User: The target is a winged helix-turn-helix transcriptional regulator from Campylobacterales.

Target sequence: MSEKLIRSCCEKGSVLDEVLASLPSYEQVNELAMILQALSDPTRLKIVLALQRYEMCVGEIANMLKASPSNTSHQLKILRMAKIVTYKKEAQMYFYRLASQKVKTLISDLIRMNNGK

Starting nanobody, numbered sequentially like the target: QVQLVESGGGSVQAGGSLRLSCAASGSISRFNFMGWYRQAPGKQRELVAAIMSNGFTYYADFVKGRFTISRDNAKNTVYLQMNSLKPEDTAVYYCKAIKFGEDDDEEDYDYWGQGTQVTVSS

In silico complex, binder last:
């Protein structure tokens, strides 16, 4: 009698039905996955963390990474295609920054989650 | 609303020095980019030096070693120390500041000063 509370997690009309109804579309899930894939690389994540506070030129980012300008531009392209970063050209300078306030908020939350120290 | 006011221009003999200042007034407390352009008679306006909000500096190739850009964030002012001046440096020097838009639908704002004359006689 007291064990009537032991139920199969797969009962119909359970939380599973609510979860399935609440999932984002296949396209939305794929978009989220692409963003996470772009951020999963330590080099690209370092770029994004640096841009969290300041815009930076390609040369500055390359120096921080101790990488070639071409390798750095490749990493920035991946982030730009994922809409995580954008840039402004001024004269012969390319200023990279986080693409939106939404991205800045996401990165701030990641920093807080990691900052046990 | 935002005004950029240049000062420190004037006439100097070749080999001399000048210090340009550009003070920003108005509602914007920090610019992402502050810099100096110059335009000599019959030439296109060209970037001389720039400083970003993180302190990174850029210098045009023709200026390397002679000029130093700096900023005072508390005064919202950018400076150009110009040493070893040459007659070729004769131009009107313009201050520029840029404030980046923060959201996808916000535009960047570019601001220009009125210019200050620098004349270097041989």
């Amino acid at each position: 009698m007291s064990e009537k509370l032991i139920r199969s997690c797969c009962e119909k009309g359970s939380v599973l039905d609510e979860v399935l109804a609440s999932l984002p579309s296949y396209e939305q899930v794929n978009e989220l996955a692409m963003i996470l894939q772009a951020l999963s690389d330590p080099t690209r994540l370092k770029i994004v963390l640096a841009l969290q506070r300041y815009e930076m030129c390609v040369g500055e980012i390359a120096n921080m990474l101790k990488a070639s300008p071409s390798n750095t531009s490749h990493q920035l392209k991946i982030l730009r295609m994922a809409k995580i970063v954008t840039y402004k050209k001024e004269a012969q300078m390319y200023f990279y920054r986080l693409a939106s306030q939404k991205v800045k908020t996401l990165i701030s939350d990641l920093i807080r989650m990691n900052n046990g120290k | 609303q935002v005004q950029l006011v240049e000062s420190g221009g004037g006439s100097v003999q070749a080999g001399g020095s000048l210090r340009l200042s550009c003070a920003a007034s108005g509602s914007i407390s920090r610019f992402n980019f502050m810099g100096w352009y110059r335009q000599a008679p019959g030439k296109q306006r060209e970037l001389v030096a720039a400083i970003m909000s993180n302190g990174f500096t850029y210098y045009a190739d023709f200026v390397k070693g002679r000029f130093t850009i700096s900023r005072d964030n508390a005064k919202n002012t950018v400076y150009l120390q110009m040493n070893s001046l040459k007659p070729e440096d004769t131009a009107v020097y313009y201050c520029k500041a840029i404030k980046f838009g923060e959201d996808d639908d916000e535009e960047d704002y570019d601001y220009w000063g009125q210019g200050t004359q620098v004349t270097v006689s041989s």

Reply: All structures and binding outcomes here are predictions from modelled interfaces, not measurements.

User: In the binder, CDR2's Tyr58 hydrogen-bonds to target Gln92 and lies against Met93, while CDR3's Phe100 contacts target Glu55, Lys88, Phe95 and Arg97. What do Tyr58Ala and Phe100Val do together?

Reply: The design is predicted to bind far more weakly, with no reliable pose. Shrinking both aromatics probably removes too much contact surface, though their shares cannot be separated.

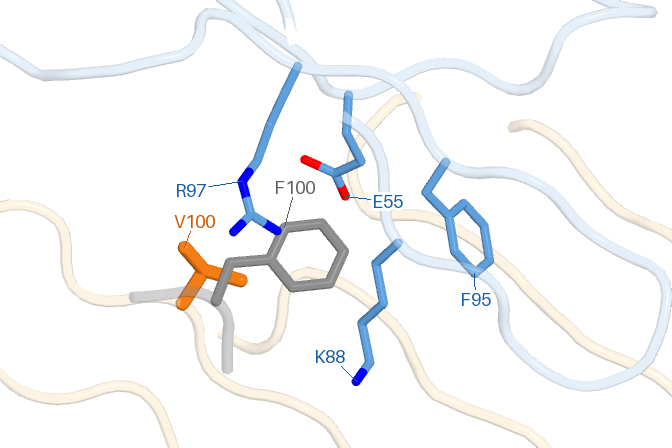
Phe100Val overlaid on the parent's pose near Glu55, Lys88, Phe95 and Arg97, with the old side chain gray, the new one orange and target residues blue. Throughout, dashed lines are the polar contacts of just the one model drawn; some don't hold up in repeat predictions, and the text doesn't count them.

User: What about Phe100His alone, changing that same ring beside target Phe95?

Reply: It is a poorer predicted binder, and its placement is uncertain. Histidine is smaller and more polar, so this site may prefer a hydrophobic ring.

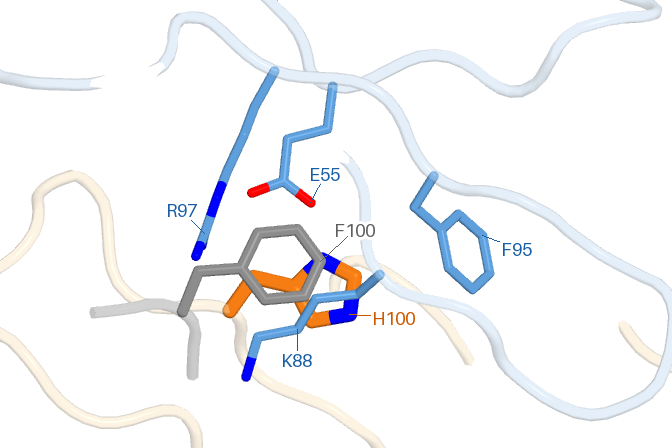
Phe100His with target Glu55, Lys88, Phe95 and Arg97.

User: Next is Tyr58Glu with Ile98Leu. Tyr58 meets target Gln92 and Met93, and Ile98, in CDR3, touches target Lys88 and Glu90.

Reply: The pair is predicted to impair binding and yields no dependable pose. Glutamate may be a poor partner for the methionine, but leucine's different branching could also matter.

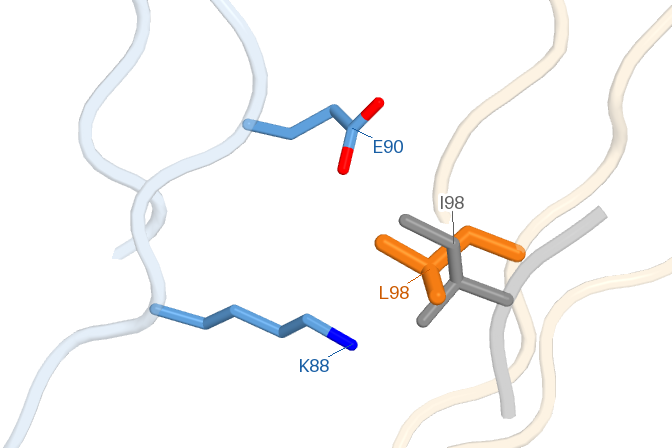
Ile98Leu with target Lys88 and Glu90.

User: CDR2's Asn54 rests on target Tyr54 and hydrogen-bonds to Glu60, in a target helix. How does Asn54Arg fare?

Reply: It is predicted to bind more tightly and becomes the parent. Arginine keeps the tyrosine contact and forms a salt bridge with Glu60, so charge pairing likely explains the gain. Binder Met52 also reaches Glu60, while binder Asn32 loses its hold on target Glu55.

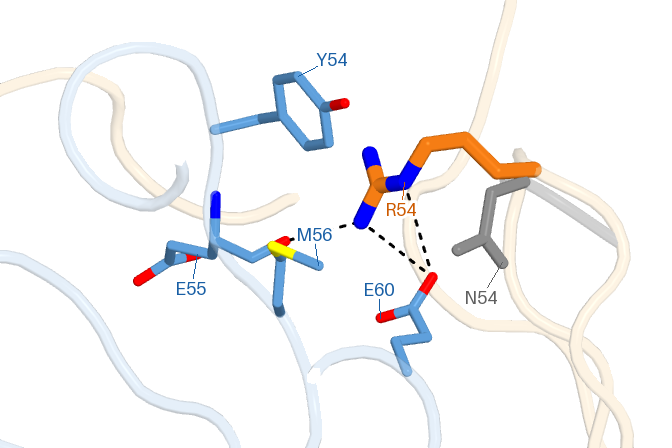
Asn54Arg near target Tyr54, Glu55, Met56 and Glu60, with the old binder overlaid on the new pose.

User: Binder Lys96 forms a salt bridge with target Glu90, and Phe100 now touches target Glu55 and Phe95. What of Lys96Tyr with Phe100Val?

Reply: This design is far inferior by the score, without a trustworthy pose. It gives up a charge pair and an aromatic contact, and either loss could be responsible.

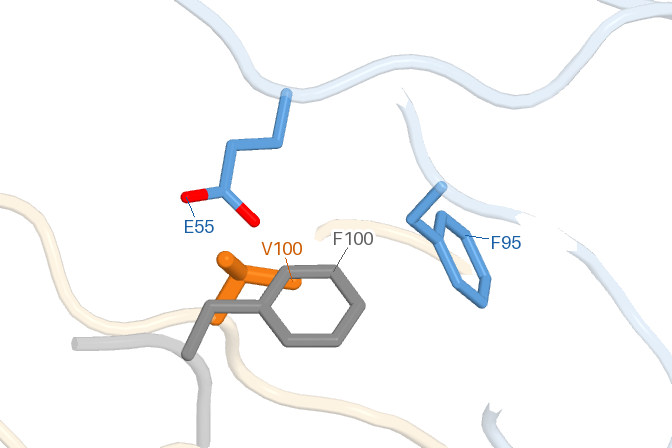
Phe100Val with target Glu55 and Phe95.

User: And Arg54Gly with Ile98Val? Binder Arg54 meets target Tyr54 and Glu60, and Ile98 leans on target Glu90.

Reply: Predicted binding is weaker. Gly54 only grazes the target's Tyr54, and Val98 touches Lys88 instead of Glu90. Binder Asn32 and Ser53 regain hydrogen bonds to target Glu55, apparently without making up for the lost salt bridge, though the valine may contribute too.

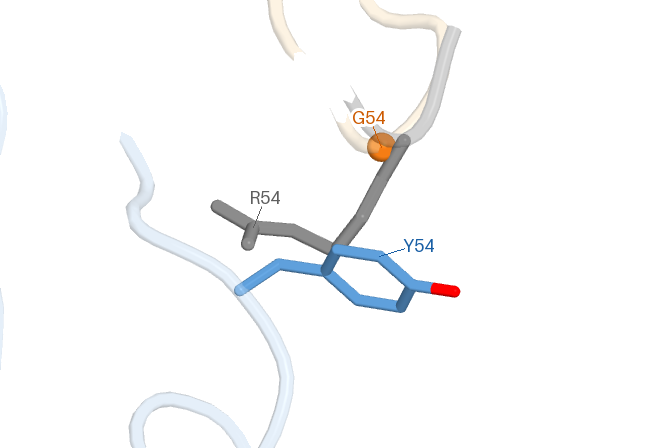
Arg54Gly near target Tyr54, with the old binder overlaid on the new pose.

User: In CDR2, Met52 contacts target Glu60, Met93 and Phe95, and Phe56 contacts target Cys57, Gly59, Glu60 and Asn63. What happens with Met52Val and Phe56Tyr?

Reply: The result is a better predicted binder, and both mutations carry forward. Val52 still touches Glu60 and Phe95. Tyr56 keeps Cys57, Gly59 and Glu60 and trades Asn63 for Met93, which binder Phe33 now reaches too. The compact valine may let these rings settle around Met93, but neither mutation is tested alone.

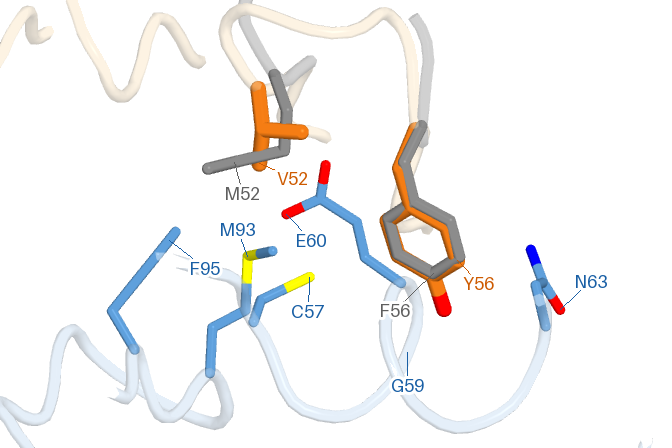
Phe56Tyr and Met52Val with target Cys57, Gly59, Glu60, Asn63, Met93 and Phe95.

User: Now Ile98Tyr with Phe100His. In this parent, Ile98 touches target Glu90, and Phe100 touches target Glu55, Lys88 and Phe95.

Reply: They are predicted to impair binding severely, and no clear pose emerges. His100 is already unfavorable alone, and a bulky tyrosine at 98 may add crowding.

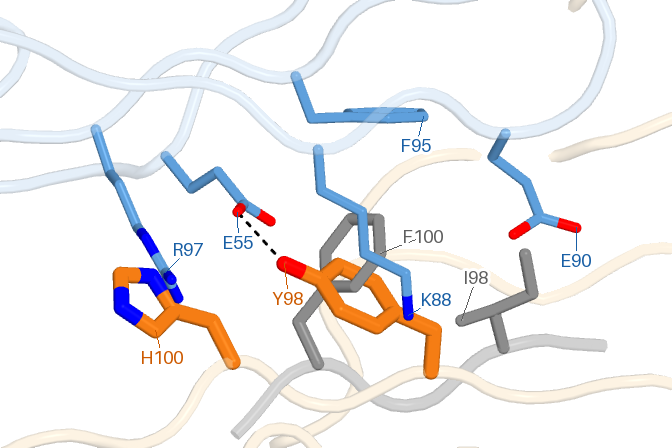
Phe100His and Ile98Tyr with target Glu55, Lys88, Glu90, Phe95 and Arg97.

User: What about Phe100Tyr with Asp103Asn? Phe100 has those same partners, while CDR3's Asp103 only brushes target Arg97.

Reply: Although both mutations are conservative, the design is predicted to bind much more weakly and cannot be placed reliably. The added hydroxyl may not fit, or the lost negative charge may matter near Arg97.

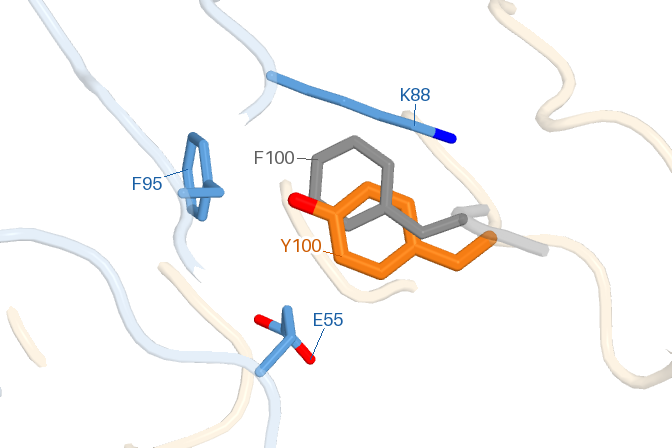
Phe100Tyr overlaid on the parent's pose near target Glu55, Lys88 and Phe95.

User: Binder Arg54 touches target Tyr54, pairs with Glu60 and now hydrogen-bonds to the Glu55 backbone. CDR3's Asp108 pairs with target Lys88. How do Arg54Gly and Asp108Glu do?

Reply: This is a much poorer predicted binder, with no settled pose. Glycine removes the arginine's salt bridge and hydrogen bond, a plausible cause. Glutamate keeps the charge at 108, but its extra length might also be unsuitable.

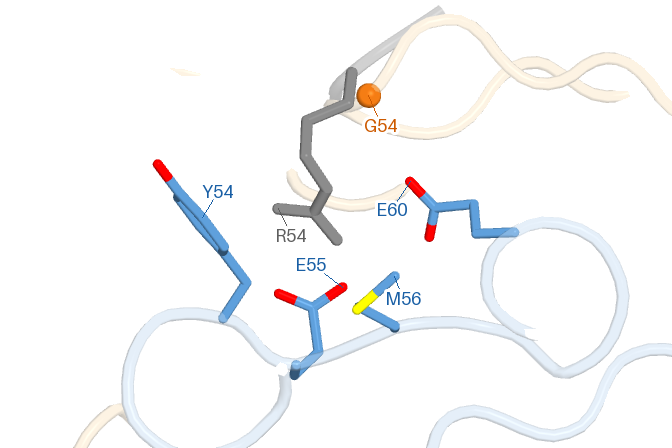
Arg54Gly overlaid on the parent's pose near target Tyr54, Glu55, Met56 and Glu60.

User: CDR1's Phe33 lies against target Glu90, Met93 and Phe95, and binder Tyr56 covers target Cys57, Gly59, Glu60 and Met93. What about Phe33Leu with Tyr56Ser?

Reply: By the score, it is greatly inferior. Leu33 keeps only Phe95, and Ser56 only Glu60, to which it hydrogen-bonds. That bond seems a poor exchange for the broad coverage of the rings.

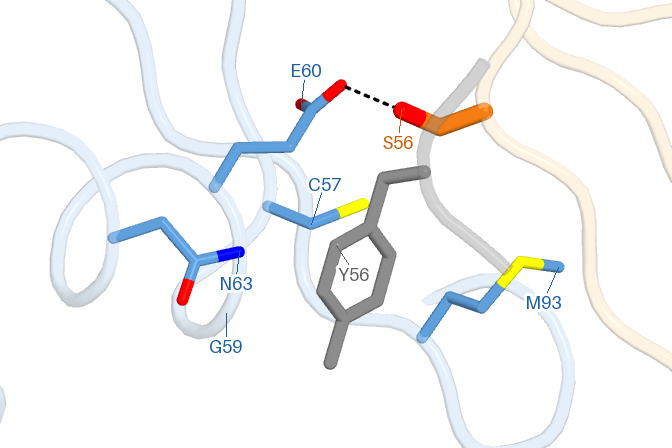
Tyr56Ser with target Cys57, Gly59, Glu60, Asn63 and Met93.

User: Suppose the binder takes Tyr58Gly and Phe100Gly. Tyr58 rests on target Gln92 and Met93, and Phe100 on target Glu55, Lys88 and Phe95.

Reply: Predicted binding weakens sharply, and the pose is unresolved. Glycine offers no side chain to bury and may also loosen both loops.

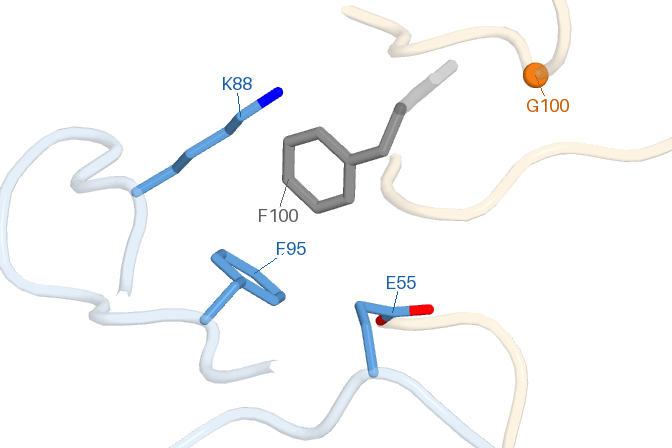
Phe100Gly overlaid on the parent's pose near target Glu55, Lys88 and Phe95.

User: And Tyr56Arg with Tyr58Phe? Between them, these tyrosines span target Cys57, Gly59, Glu60, Gln92 and Met93.

Reply: The design is predicted to bind more weakly. Arg56 makes a salt bridge with Glu60 but abandons the tyrosine's other partners, and Phe58 shifts onto target Cys57, Met93 and Phe95. With binder Arg54 already serving Glu60, a ring at 56 is probably worth more than another charge.

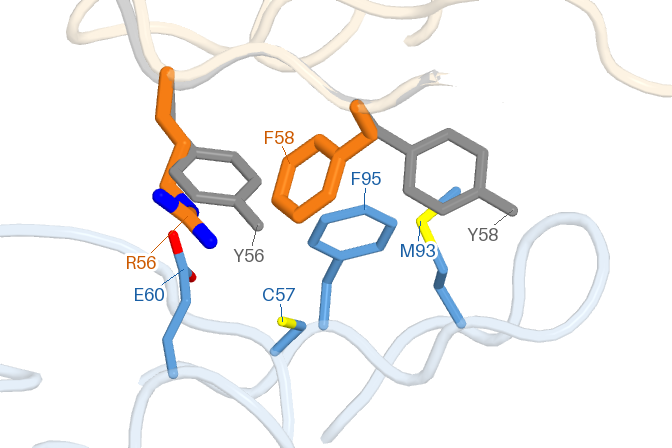
Tyr56Arg and Tyr58Phe near target Cys57, Glu60, Met93 and Phe95, with the old binder overlaid on the new pose.

User: Binder Val52 sits against target Glu60 and Phe95. What does Val52His do?

Reply: It is predicted to impair binding greatly. His52 keeps Phe95 and hydrogen-bonds to target Glu55, but binder Tyr56 leaves Cys57 and Gly59, and binder Arg54 leaves the target's Tyr54. Since methionine and valine are both accommodated here, a rigid polar ring may be what displaces CDR2.

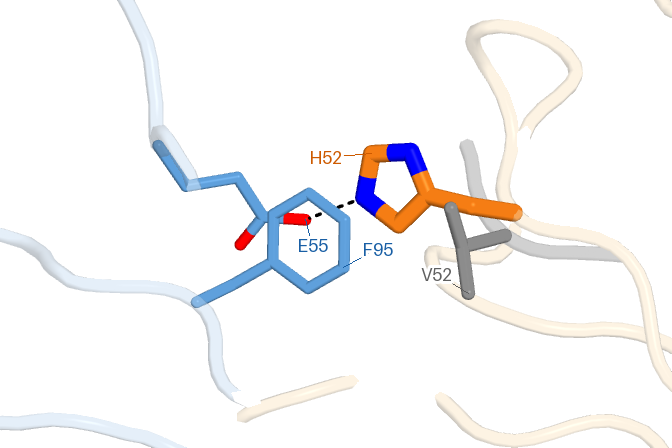
Val52His near target Glu55 and Phe95, with the old binder overlaid on the new pose.

User: Next come Ile98Val and Asp108Ser, where Ile98 touches target Glu90 and Asp108 has its salt bridge with target Lys88.

Reply: Predicted binding is about the same, so the parent stays. Val98 still meets Glu90, while Ser108 hardly reaches Lys88. Elsewhere, the backbones of binder Asp103 and Asp105 hydrogen-bond to target Arg97, and Asp103 pairs with target Lys104, perhaps offsetting the lost bridge.

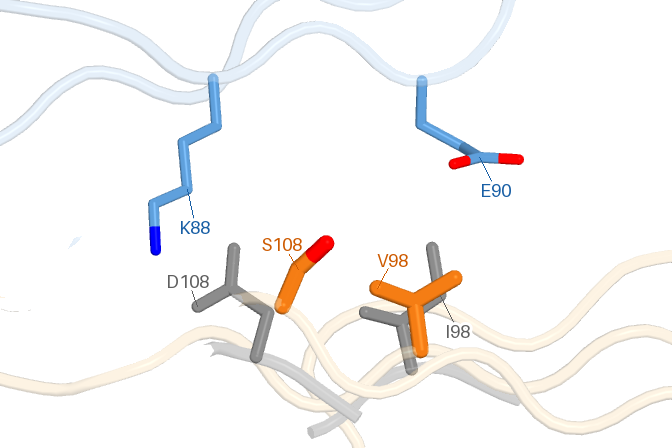
Ile98Val and Asp108Ser with target Lys88 and Glu90.

User: What about Tyr58Phe alone, at the ring lying on target Gln92 and Met93?

Reply: It is essentially level by the score and is not carried forward. Phe58 keeps the same contacts, suggesting that the hydroxyl is dispensable. That also points to Arg56 as the likelier problem in the earlier pairing.

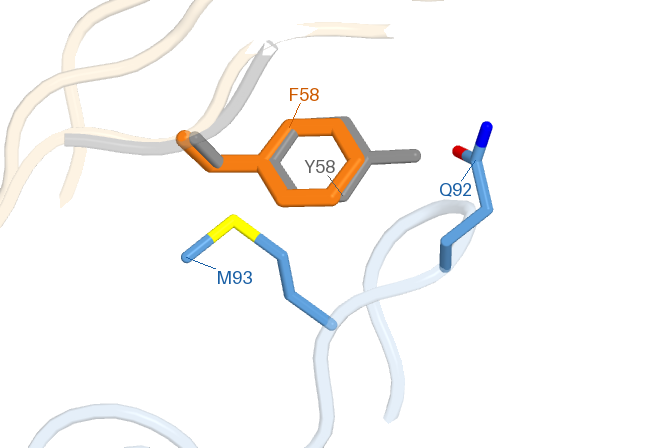
Tyr58Phe with target Gln92 and Met93.

User: And Phe33Ser, where the binder's ring meets Glu90, Met93 and Phe95 on the target's strands?

Reply: This mutation alone makes a far poorer predicted binder, lacking a credible pose. A small polar serine presumably cannot cover the hydrophobic patch formed by Met93 and Phe95.

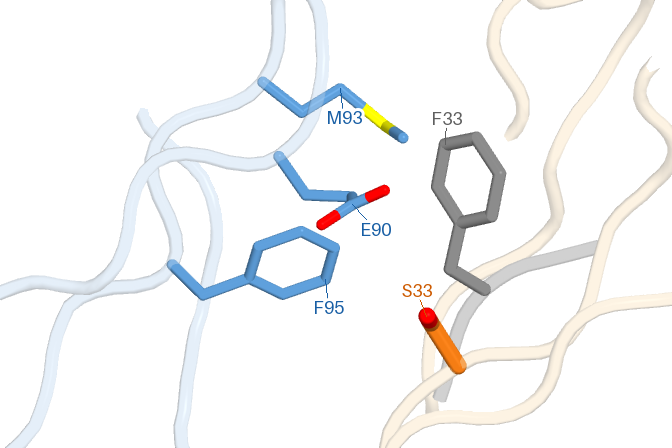
Phe33Ser with target Glu90, Met93 and Phe95.

User: CDR1's Asn32 only skims target Glu55 and Phe95, and CDR3's Asp110 sits near the like charge of target Glu90. How do Asn32Arg and Asp110Gln fare?

Reply: The design is predicted to bind more tightly and becomes the parent. Arg32 lies against Glu55 and Phe95 and forms salt bridges with target Glu55 and Glu60. Neutral Gln110 scarcely touches Glu90, and binder Asp104 gains a bridge to target Arg97. Added attraction and relieved repulsion could both help, but the credit cannot be divided.

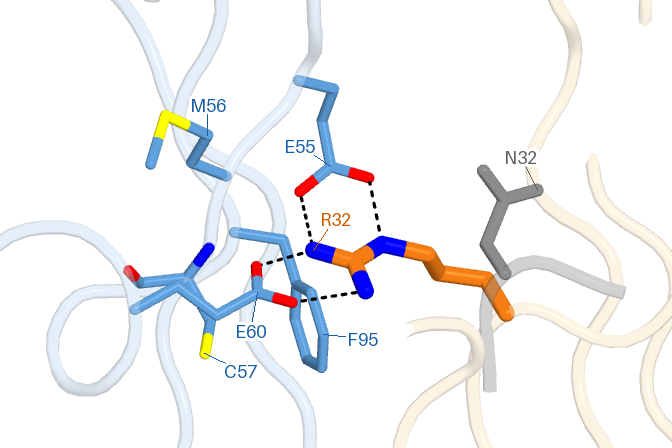
Asn32Arg with target Glu55, Met56, Cys57, Glu60 and Phe95.

User: What about Phe33Tyr with Tyr56Gln? Phe33 still contacts target Glu90, Met93 and Phe95, and Tyr56 contacts target Cys57, Gly59, Glu60 and Met93.

Reply: This design is far inferior by the score. Tyr33 keeps the same partners, Gln56 loses only Met93, and binder Asp104's bridge to target Arg97 disappears. These modest changes do not fully explain so large a drop.

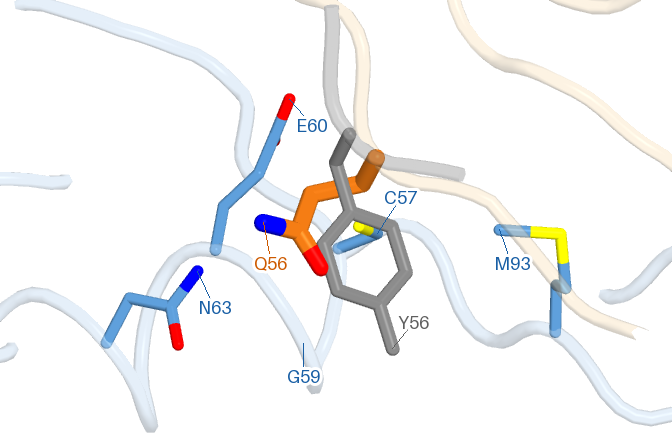
Tyr56Gln with target Cys57, Gly59, Glu60, Asn63 and Met93.

User: Which design is best overall?

Reply: The one carrying Asn32Arg, Met52Val, Asn54Arg, Phe56Tyr and Asp110Gln. It is predicted to bind far more tightly than the starting nanobody, and its interface is modelled with confidence.

Its sequence is: QVQLVESGGGSVQAGGSLRLSCAASGSISRFRFMGWYRQAPGKQRELVAAIVSRGYTYYADFVKGRFTISRDNAKNTVYLQMNSLKPEDTAVYYCKAIKFGEDDDEEDYQYWGQGTQVTVSS

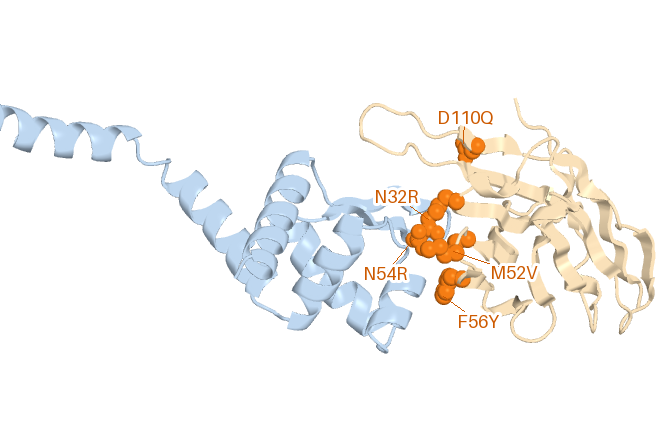
The whole final complex, with the target pale blue, the binder pale orange and side chains that differ from the start as orange spheres.

User: What does this target want from a binder?

Reply: The predictions favor aromatic cover for target Met93, Phe95 and their neighbors: phenylalanine at binder positions 33 and 100, tyrosine at 56, and either ring at 58. Nonpolar side chains such as Val52 and Ile98 fit alongside them.

Around that core, they favor positive charge facing the target's glutamates, with binder Arg32 and Arg54 at Glu55 and Glu60, and Lys96 at Glu90, next to a neutral residue at 110. Binder Asp104 and Asp108 pair with target Arg97 and Lys88, although the bridge from 108 appears replaceable.

They disfavor histidine at 52 or 100, serine at 33, and designs that strip away Arg54 or trade the rings for small or polar residues, even when a new hydrogen bond or salt bridge results. The evidence for positions 56, 96 and 110 is less direct, since it comes only from paired mutations.